# Substitutions in a minibinder against a bacterial peptidase A2 domain-containing protein

The target was a bacterial peptidase A2 domain-containing protein, modelled with this sequence: MGAFKVDCELQELTGKQPPVNIAGVMVDTGSEYTWLPEELLARAGVGVSKKDLAFVMANGTRITRDVGYAYLRSSGFETVDEVVFARPGDLRLLGARTIEGFAALVDARRKRLVAAGPLPVAAGPGRSNRSNT

The starting minibinder had this sequence: QSIYSNAERVRLFGRILERFRARFAEAPDQPGSEEKMEEVLRLVRELYAPVVARLEAEERAAAQ

Computed backbone of the complex, before any changes:
């Protein structure tokens, strides 16, 4: 099924820096992590939290990249997740962990993210989950 | 813009906390990971504090 792209909004976690829009992020459930350009992460004020994490690319090549935490929005969905500081030449990818964090699924036919269903009820102060429509 | 009600965003907040704790509990990635996780969790709580406050206000108004 053909890959499709979404726009993402990226913000550092203090909320004090303005969000940065990132166009053309490929939705890719084959990638565990989300990869976003290091220049845009820096512009947003996202700090490096993990140095030189190892990744094995599809062709077997071993590389290292830094990782940070960021607030992410796309297609009306939101979450906080780890993002890889992508270097020039790397793809912009919206990965499986972020899509799970959105509580979303990929609708490959309509080329968009859709809600996975009502958010599960957990023990806590939360809300009544009586609406199912 | 968000597709979530305040109650749904509070539940997303809970999911975020749970997922981060699960990742760090399984295996620390590198030295200092626990301190970084604690900082991230504090920032996430602060990020969602206004949403929690709005939900609480909604619940108080509904109880009147």
């Amino acid at each position: 099924m053909g890959a499709f792209k979404v726009d993402c909004e990226l913000q550092e976690l203090t909320g004090k820096q303005p969000p940065v829009n990132i166009a053309g992020v490929m939705v890719d459930t084959g990638s565990e992590y989300t990869w976003l350009p290091e220049e845009l992460l820096a512009r947003a004020g996202v700090g490096v939290s993990k140095k030189d994490l190892a990744f094995v690319m599809a062709n077997g090549t071993r590389i290292t990249r830094d990782v940070g935490y960021a607030y992410l929005r796309s297609s009306g969905f939101e979450t906080v997740d780890e993002v890889v500081f992508a270097r020039p030449g790397d793809l912009r990818l919206l990965g499986a962990r972020t899509i799970e964090g959105f509580a979303a699924l990929v609708d490959a036919r309509r080329k968009r993210l859709v809600a996975a269903g009502p958010l599960p009820v957990a023990a806590g102060p939360g809300r009544s989950n009586r609406s199912n429509t | 813009q968000s597709i979530y009600s305040n109650a749904e965003r509070v539940r997303l907040f809970g999911r975020i906390l749970e997922r981060f704790r699960a990742r760090f509990a399984e295996a620390p990635d590198q030295p200092g990971s626990e301190e970084k996780m604690e900082e991230v969790l504090r920032l996430v709580r602060e990020l969602y504090a206004p949403v929690v406050a709005r939900l609480e206000a909604e619940e108080r108004a509904a109880a009147q």

All structures and binding outcomes described here were predicted by computation, not measured.

(1) The binder substitutions Phe20Tyr/Arg23Gly sharply decreased predicted affinity, so the starting design remained the parent sequence. In its first helix, Phe20 had rested against target Tyr69, Val80 and Asp81, and Arg23 had formed a salt bridge with target Glu82. The variant could not be placed reliably on the target. An added hydroxyl, a lost charge pair or a helix-loosening glycine could each have been responsible.

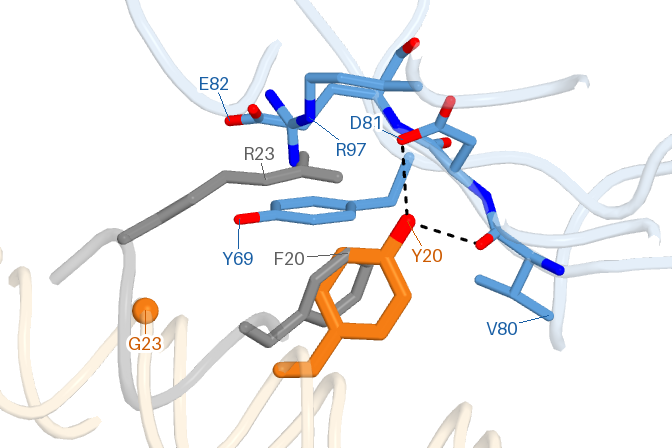
Phe20Tyr/Arg23Gly near target Tyr69, Val80, Glu82 and Arg97, with old side chains gray, new ones orange and target residues blue. Throughout, dashed lines are the polar contacts of just the one model drawn; only those that persist from model to model count as bonds in the text.

(2) Ala27His, in the loop between the binder's helices, caused a large decrease in predicted affinity and was not kept. Alanine had made no consistent contact with the target, and the variant had no dependable binding mode, so the contacts did not explain the result.

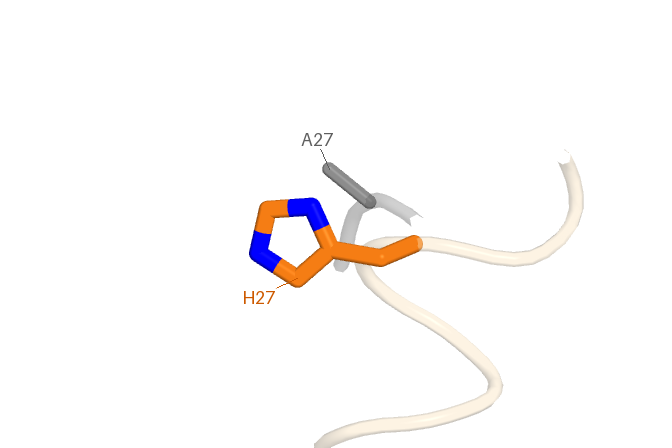
Ala27His overlaid on the parent pose, with no target residue near enough to draw.

(3) With Ile16Leu/Asp29Thr, predicted affinity decreased steeply, and the pair was dropped. Binder Ile16, in the first helix, had lain against target Thr79 and Val80, while the loop residue Asp29 had paired with target Lys50. No well-defined complex emerged. Leucine branches differently from isoleucine and threonine lacks aspartate's charge, but their effects could not be separated.

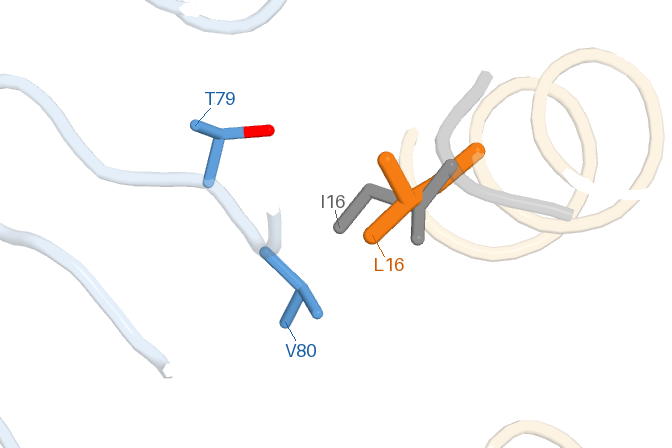
Ile16Leu overlaid on the parent pose beside target Thr79 and Val80.

(4) The first-helix pair Arg9His/Arg11Trp greatly decreased predicted affinity and was discarded. Binder Arg9 had made a salt bridge to target Glu78 and a hydrogen bond to target Tyr71, and binder Arg11 had leaned on target Leu119 and Val121. The variant's placement was uncertain. Histidine's shorter, mostly neutral side chain or tryptophan's bulk may have been at fault.

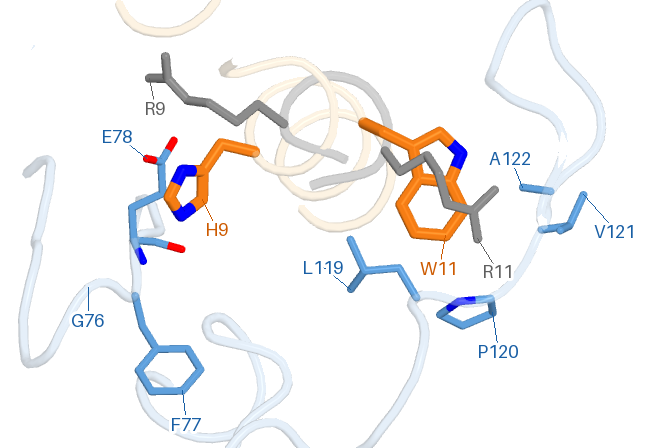
Arg9His/Arg11Trp overlaid on the parent pose near target Glu78, Leu119 and Val121.

(5) Gln30Tyr produced a large decrease in predicted affinity, leaving the parent sequence unchanged. This loop glutamine had touched target Lys50 and hydrogen-bonded to the backbone of target Lys51. The variant gave no reliable complex, perhaps because a rigid ring could not put a polar group in the same place.

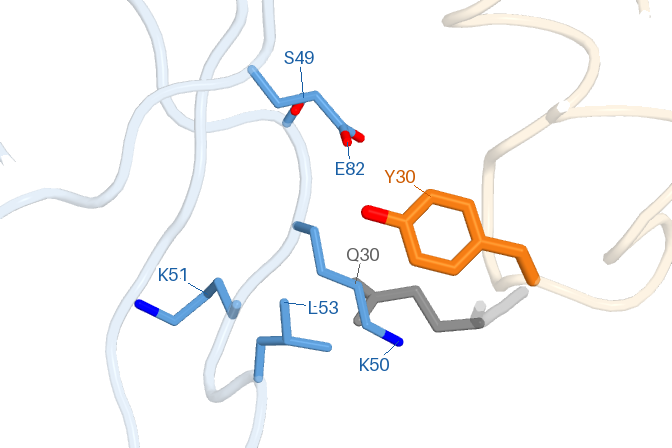
Gln30Tyr with target Ser49, Lys50, Lys51 and Leu53.

(6) For Arg19Trp, in the first helix, predicted affinity decreased sharply, and the variant was set aside. Arginine had donated a hydrogen bond to the backbone of target Arg97, whereas tryptophan yielded no settled binding mode. A broad, neutral ring was probably a poor replacement for a flexible, charged chain.

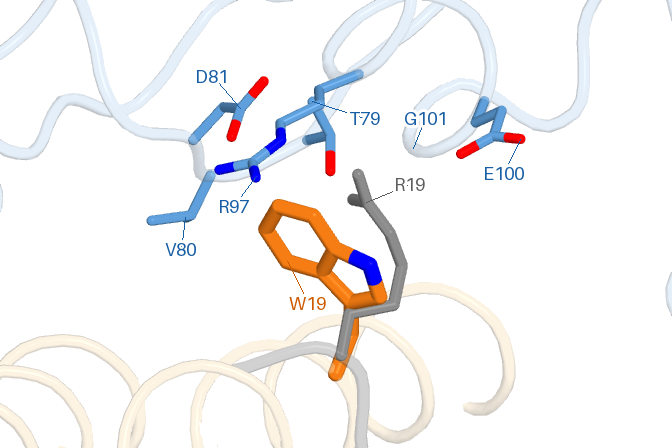
Arg19Trp overlaid on the parent pose near target Arg97, Glu100 and Gly101.

(7) Arg9Lys strongly decreased predicted affinity and was not retained. The positive charge remained, yet the binder could no longer be positioned with confidence. This suggested that engaging target Glu78 and Tyr71 together depended on arginine's longer reach and branched hydrogen-bonding tip.

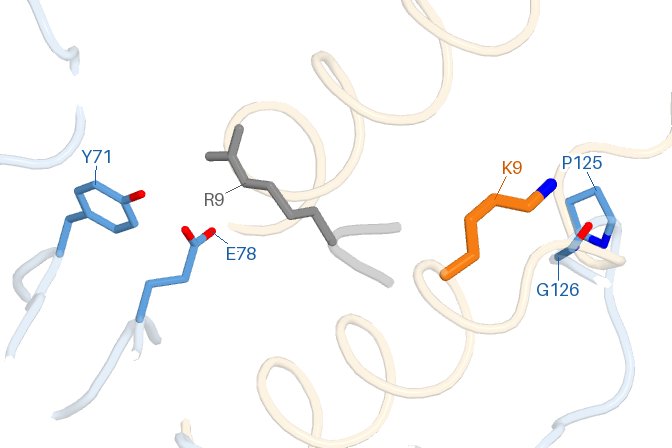
Arg9Lys overlaid on the parent pose beside target Tyr71 and Glu78.

(8) Arg19His led to a steep decrease in predicted affinity and was dropped. No trustworthy complex was obtained. Histidine is smaller than tryptophan, so bulk alone seemed unlikely to explain both results at this position facing target Arg97.

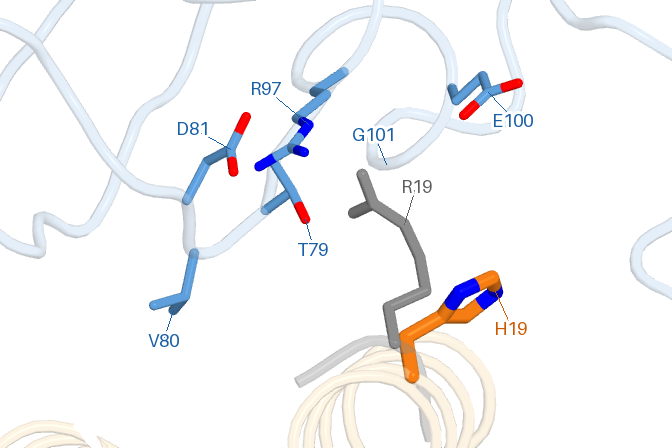
Arg19His overlaid on the parent pose near target Asp81, Arg97 and Glu100.

(9) With Arg19Tyr, predicted affinity again decreased greatly, and the starting design stayed the parent sequence. Tyrosine can donate a hydrogen bond, as arginine had to target Arg97, but the variant found no clear placement. Together, the three ring substitutions suggested a preference for arginine's flexibility, charge or both.

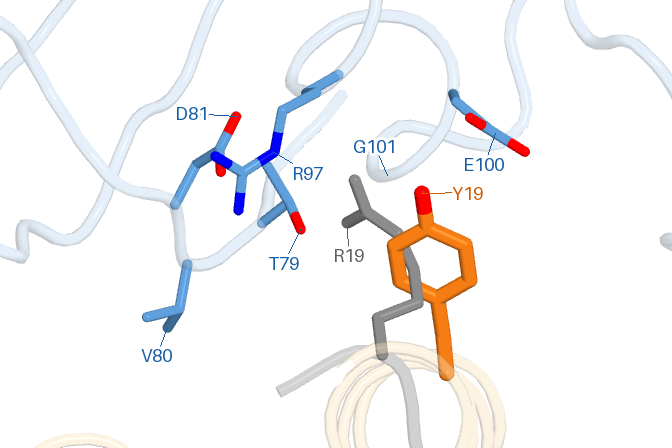
Arg19Tyr with target Asp81, Arg97, Glu100 and Gly101.

(10) Arg11Val/Leu43Gln greatly increased predicted affinity, and this variant became the parent sequence. Binder Val11 kept arginine's contacts with target Leu119 and Val121 and added target Pro120. In the second helix, Gln43 still met target Leu13 but no longer Thr14. Elsewhere, binder Tyr4 gained a hydrogen bond to the backbone of target Ala103, and binder Ala7 and Tyr48 settled against target Val121 and Glu78, respectively. Binder Arg15 and Arg19 lost their hydrogen bonds to the target backbone. A compact valine plausibly suited the nonpolar patch better than arginine, although neither substitution was tested alone.

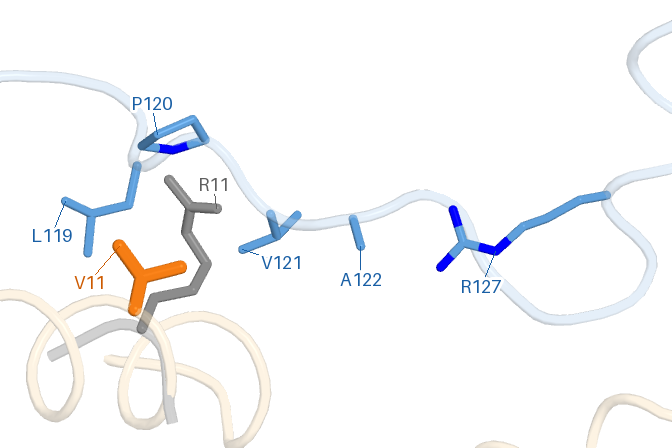
Arg11Val beside target Leu119, Pro120 and Val121.

(11) Glu8Trp/Leu12Ile brought a large decrease in predicted affinity relative to the new parent sequence and was discarded. Both original first-helix residues had touched target Leu119, with binder Glu8 also reaching target Val121. The variant's binding mode was unresolved. Either the large ring or isoleucine's branch near the backbone may have disturbed this close fit.

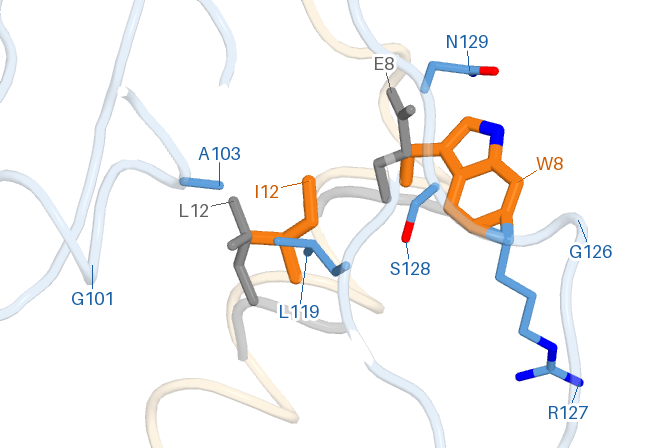
Glu8Trp/Leu12Ile near target Gly101, Ala103 and Leu119.

(12) Gln1Thr/Ala63Asp left predicted affinity essentially unchanged and was not carried forward. Binder residue 1 only grazed target Gly76 in either form, and residue 63 had no persistent target contact before or after. Both ends of the binder appeared peripheral.

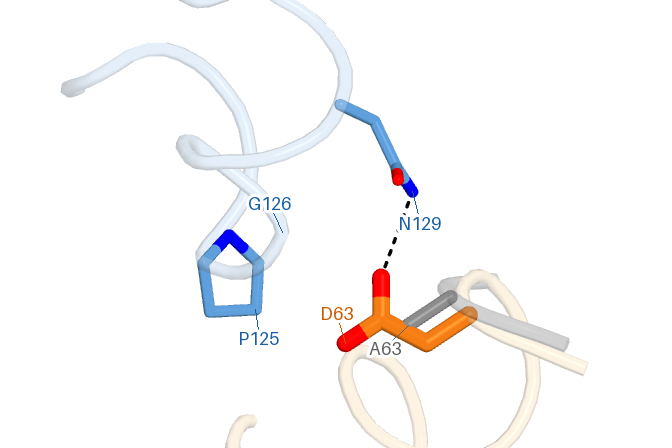
Ala63Asp with target Pro125, Gly126 and Asn129.

(13) Ala27His, now made on the Arg11Val/Leu43Gln background, increased predicted affinity and joined the parent sequence. Where alanine had lacked a steady partner, histidine hydrogen-bonded to target Lys50 and nestled against it and target Leu53. Binder Arg23 gained a backbone hydrogen bond to target Lys50 and traded its salt bridge with target Glu82 for simple packing. Binder Asp29 lost its salt bridge to target Lys50, and binder Glu26 approached the like-charged target Glu32. The new contacts apparently outweighed these costs. The contrast with variant 2 suggested that histidine helped only once the rest of the interface was better seated.

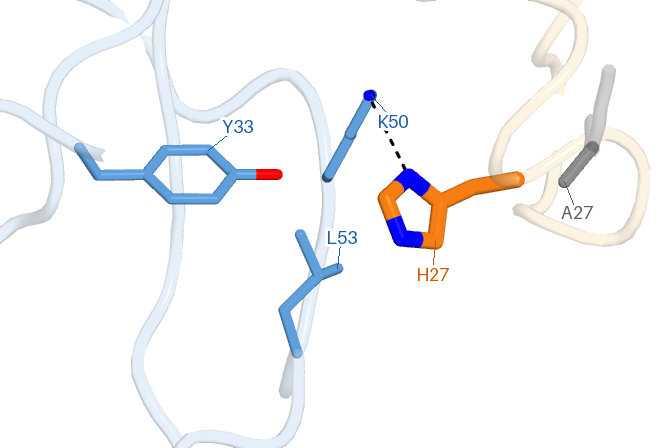
Ala27His near target Tyr33, Lys50 and Leu53, with the earlier binder overlaid on the variant's pose.

(14) Phe20Ile gave an increase in predicted affinity and was carried forward. Phenylalanine had contacted target Tyr69 and Val80, whereas isoleucine met only Tyr69. Binder Phe24, one helical turn away, newly reached target Ser49. The smaller hydrophobic side chain may have let this part of the helix sit more snugly.

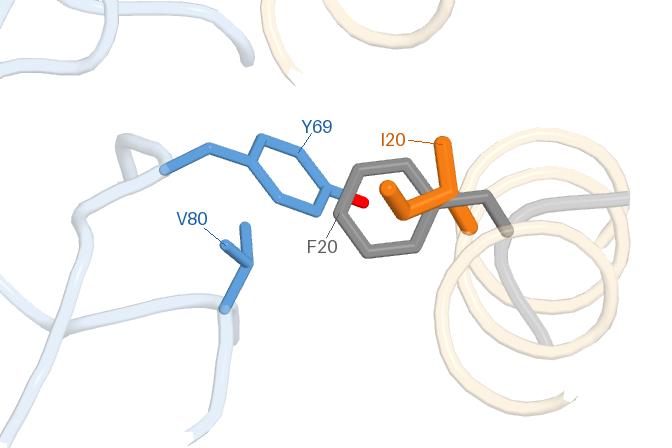
Phe20Ile beside target Tyr69 and Val80.

(15) After Gln43Asn, predicted affinity stayed about level, and the parent sequence kept glutamine. Both amides rested on target Leu13, which binder Val40 also touched in the variant. The site seemed to tolerate a shorter side chain.

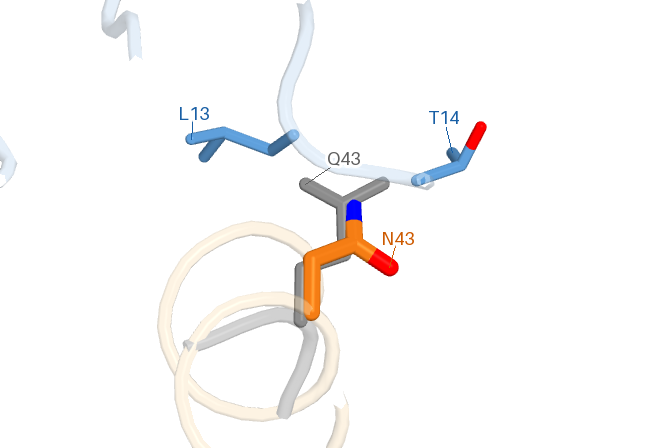
Gln43Asn beside target Leu13 and Thr14.

(16) Ser2Thr made no appreciable difference to predicted affinity and was not adopted. In the binder's N-terminal loop, serine had brushed target Gly76 and Glu78, and threonine brushed only Gly76. The extra methyl group apparently found little to engage.

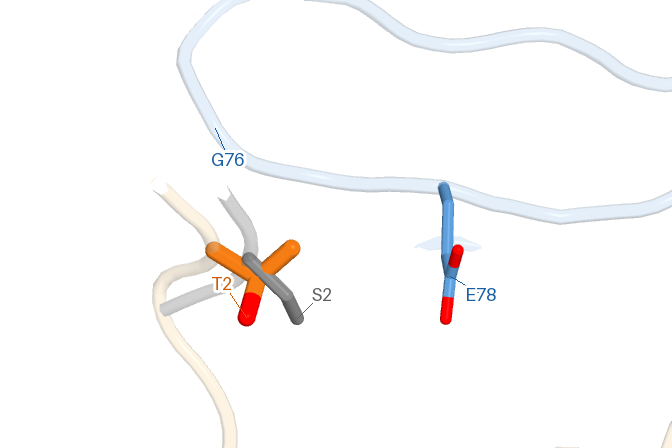
Ser2Thr near target Gly76 and Glu78.

(17) With Ala7Glu, in the first helix, predicted affinity held roughly steady, so alanine was retained. Both residues lay against target Val121, and the added carboxylate gained no salt bridge.

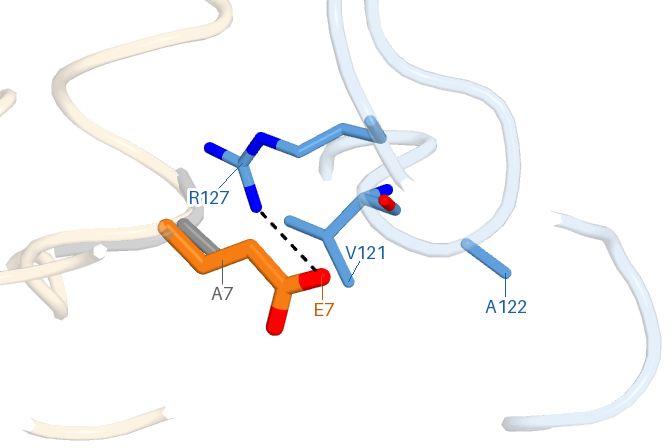
Ala7Glu near target Val121, Ala122 and Arg127.

(18) Gln1Glu left predicted affinity much as it was, and the parent sequence stood. Either residue made only glancing contact with target Gly76, consistent with the tolerance seen in variant 12.

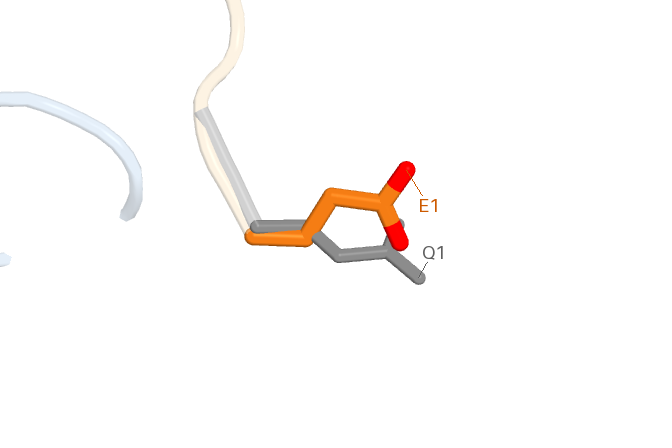
Gln1Glu, with no target residue near enough to draw.

The best design overall was variant 14, which carried Arg11Val/Phe20Ile/Ala27His/Leu43Gln and had a confidently modelled interface and far higher predicted affinity than the start. Its sequence was: QSIYSNAERVVLFGRILERIRARFAEHPDQPGSEEKMEEVLRQVRELYAPVVARLEAEERAAAQ

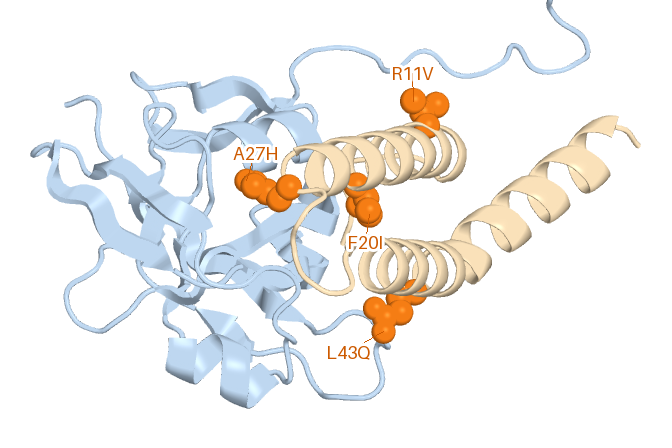
The final complex, with the target pale blue, the binder pale orange and the side chains of Arg11Val/Phe20Ile/Ala27His/Leu43Gln as orange spheres.

The predictions favored compact hydrophobic side chains along the binder's first helix: Val11 and Leu12 at the target's Leu119–Val121 patch, Ile16 at target Thr79 and Val80, and Ile20 at target Tyr69. They also favored arginine at binder positions 9 and 19, which in the final model formed salt bridges with target Glu78 and Glu100, respectively. In the connecting loop, they preferred the hydrogen-bonding side chains His27 and Gln30 against target Lys50 and Lys51, though histidine helped only with Arg11Val/Leu43Gln present. Binder Ile3, Tyr4 and Tyr48 supplied further hydrogen bonds, and binder Val40, Val44 and Leu47 added nonpolar packing, but none of these was varied.

The predictions disfavored rings at binder position 19, lysine at 9 and tyrosine at 30. They also disfavored tryptophan at 8 or 11, leucine–isoleucine swaps at 12 or 16, histidine at 9, tyrosine at 20, glycine at 23 and threonine at 29, although each was tested only within a pair. The substitutions at positions 1, 2, 7 and 63, like the shorter amide at 43, offered no predicted gain.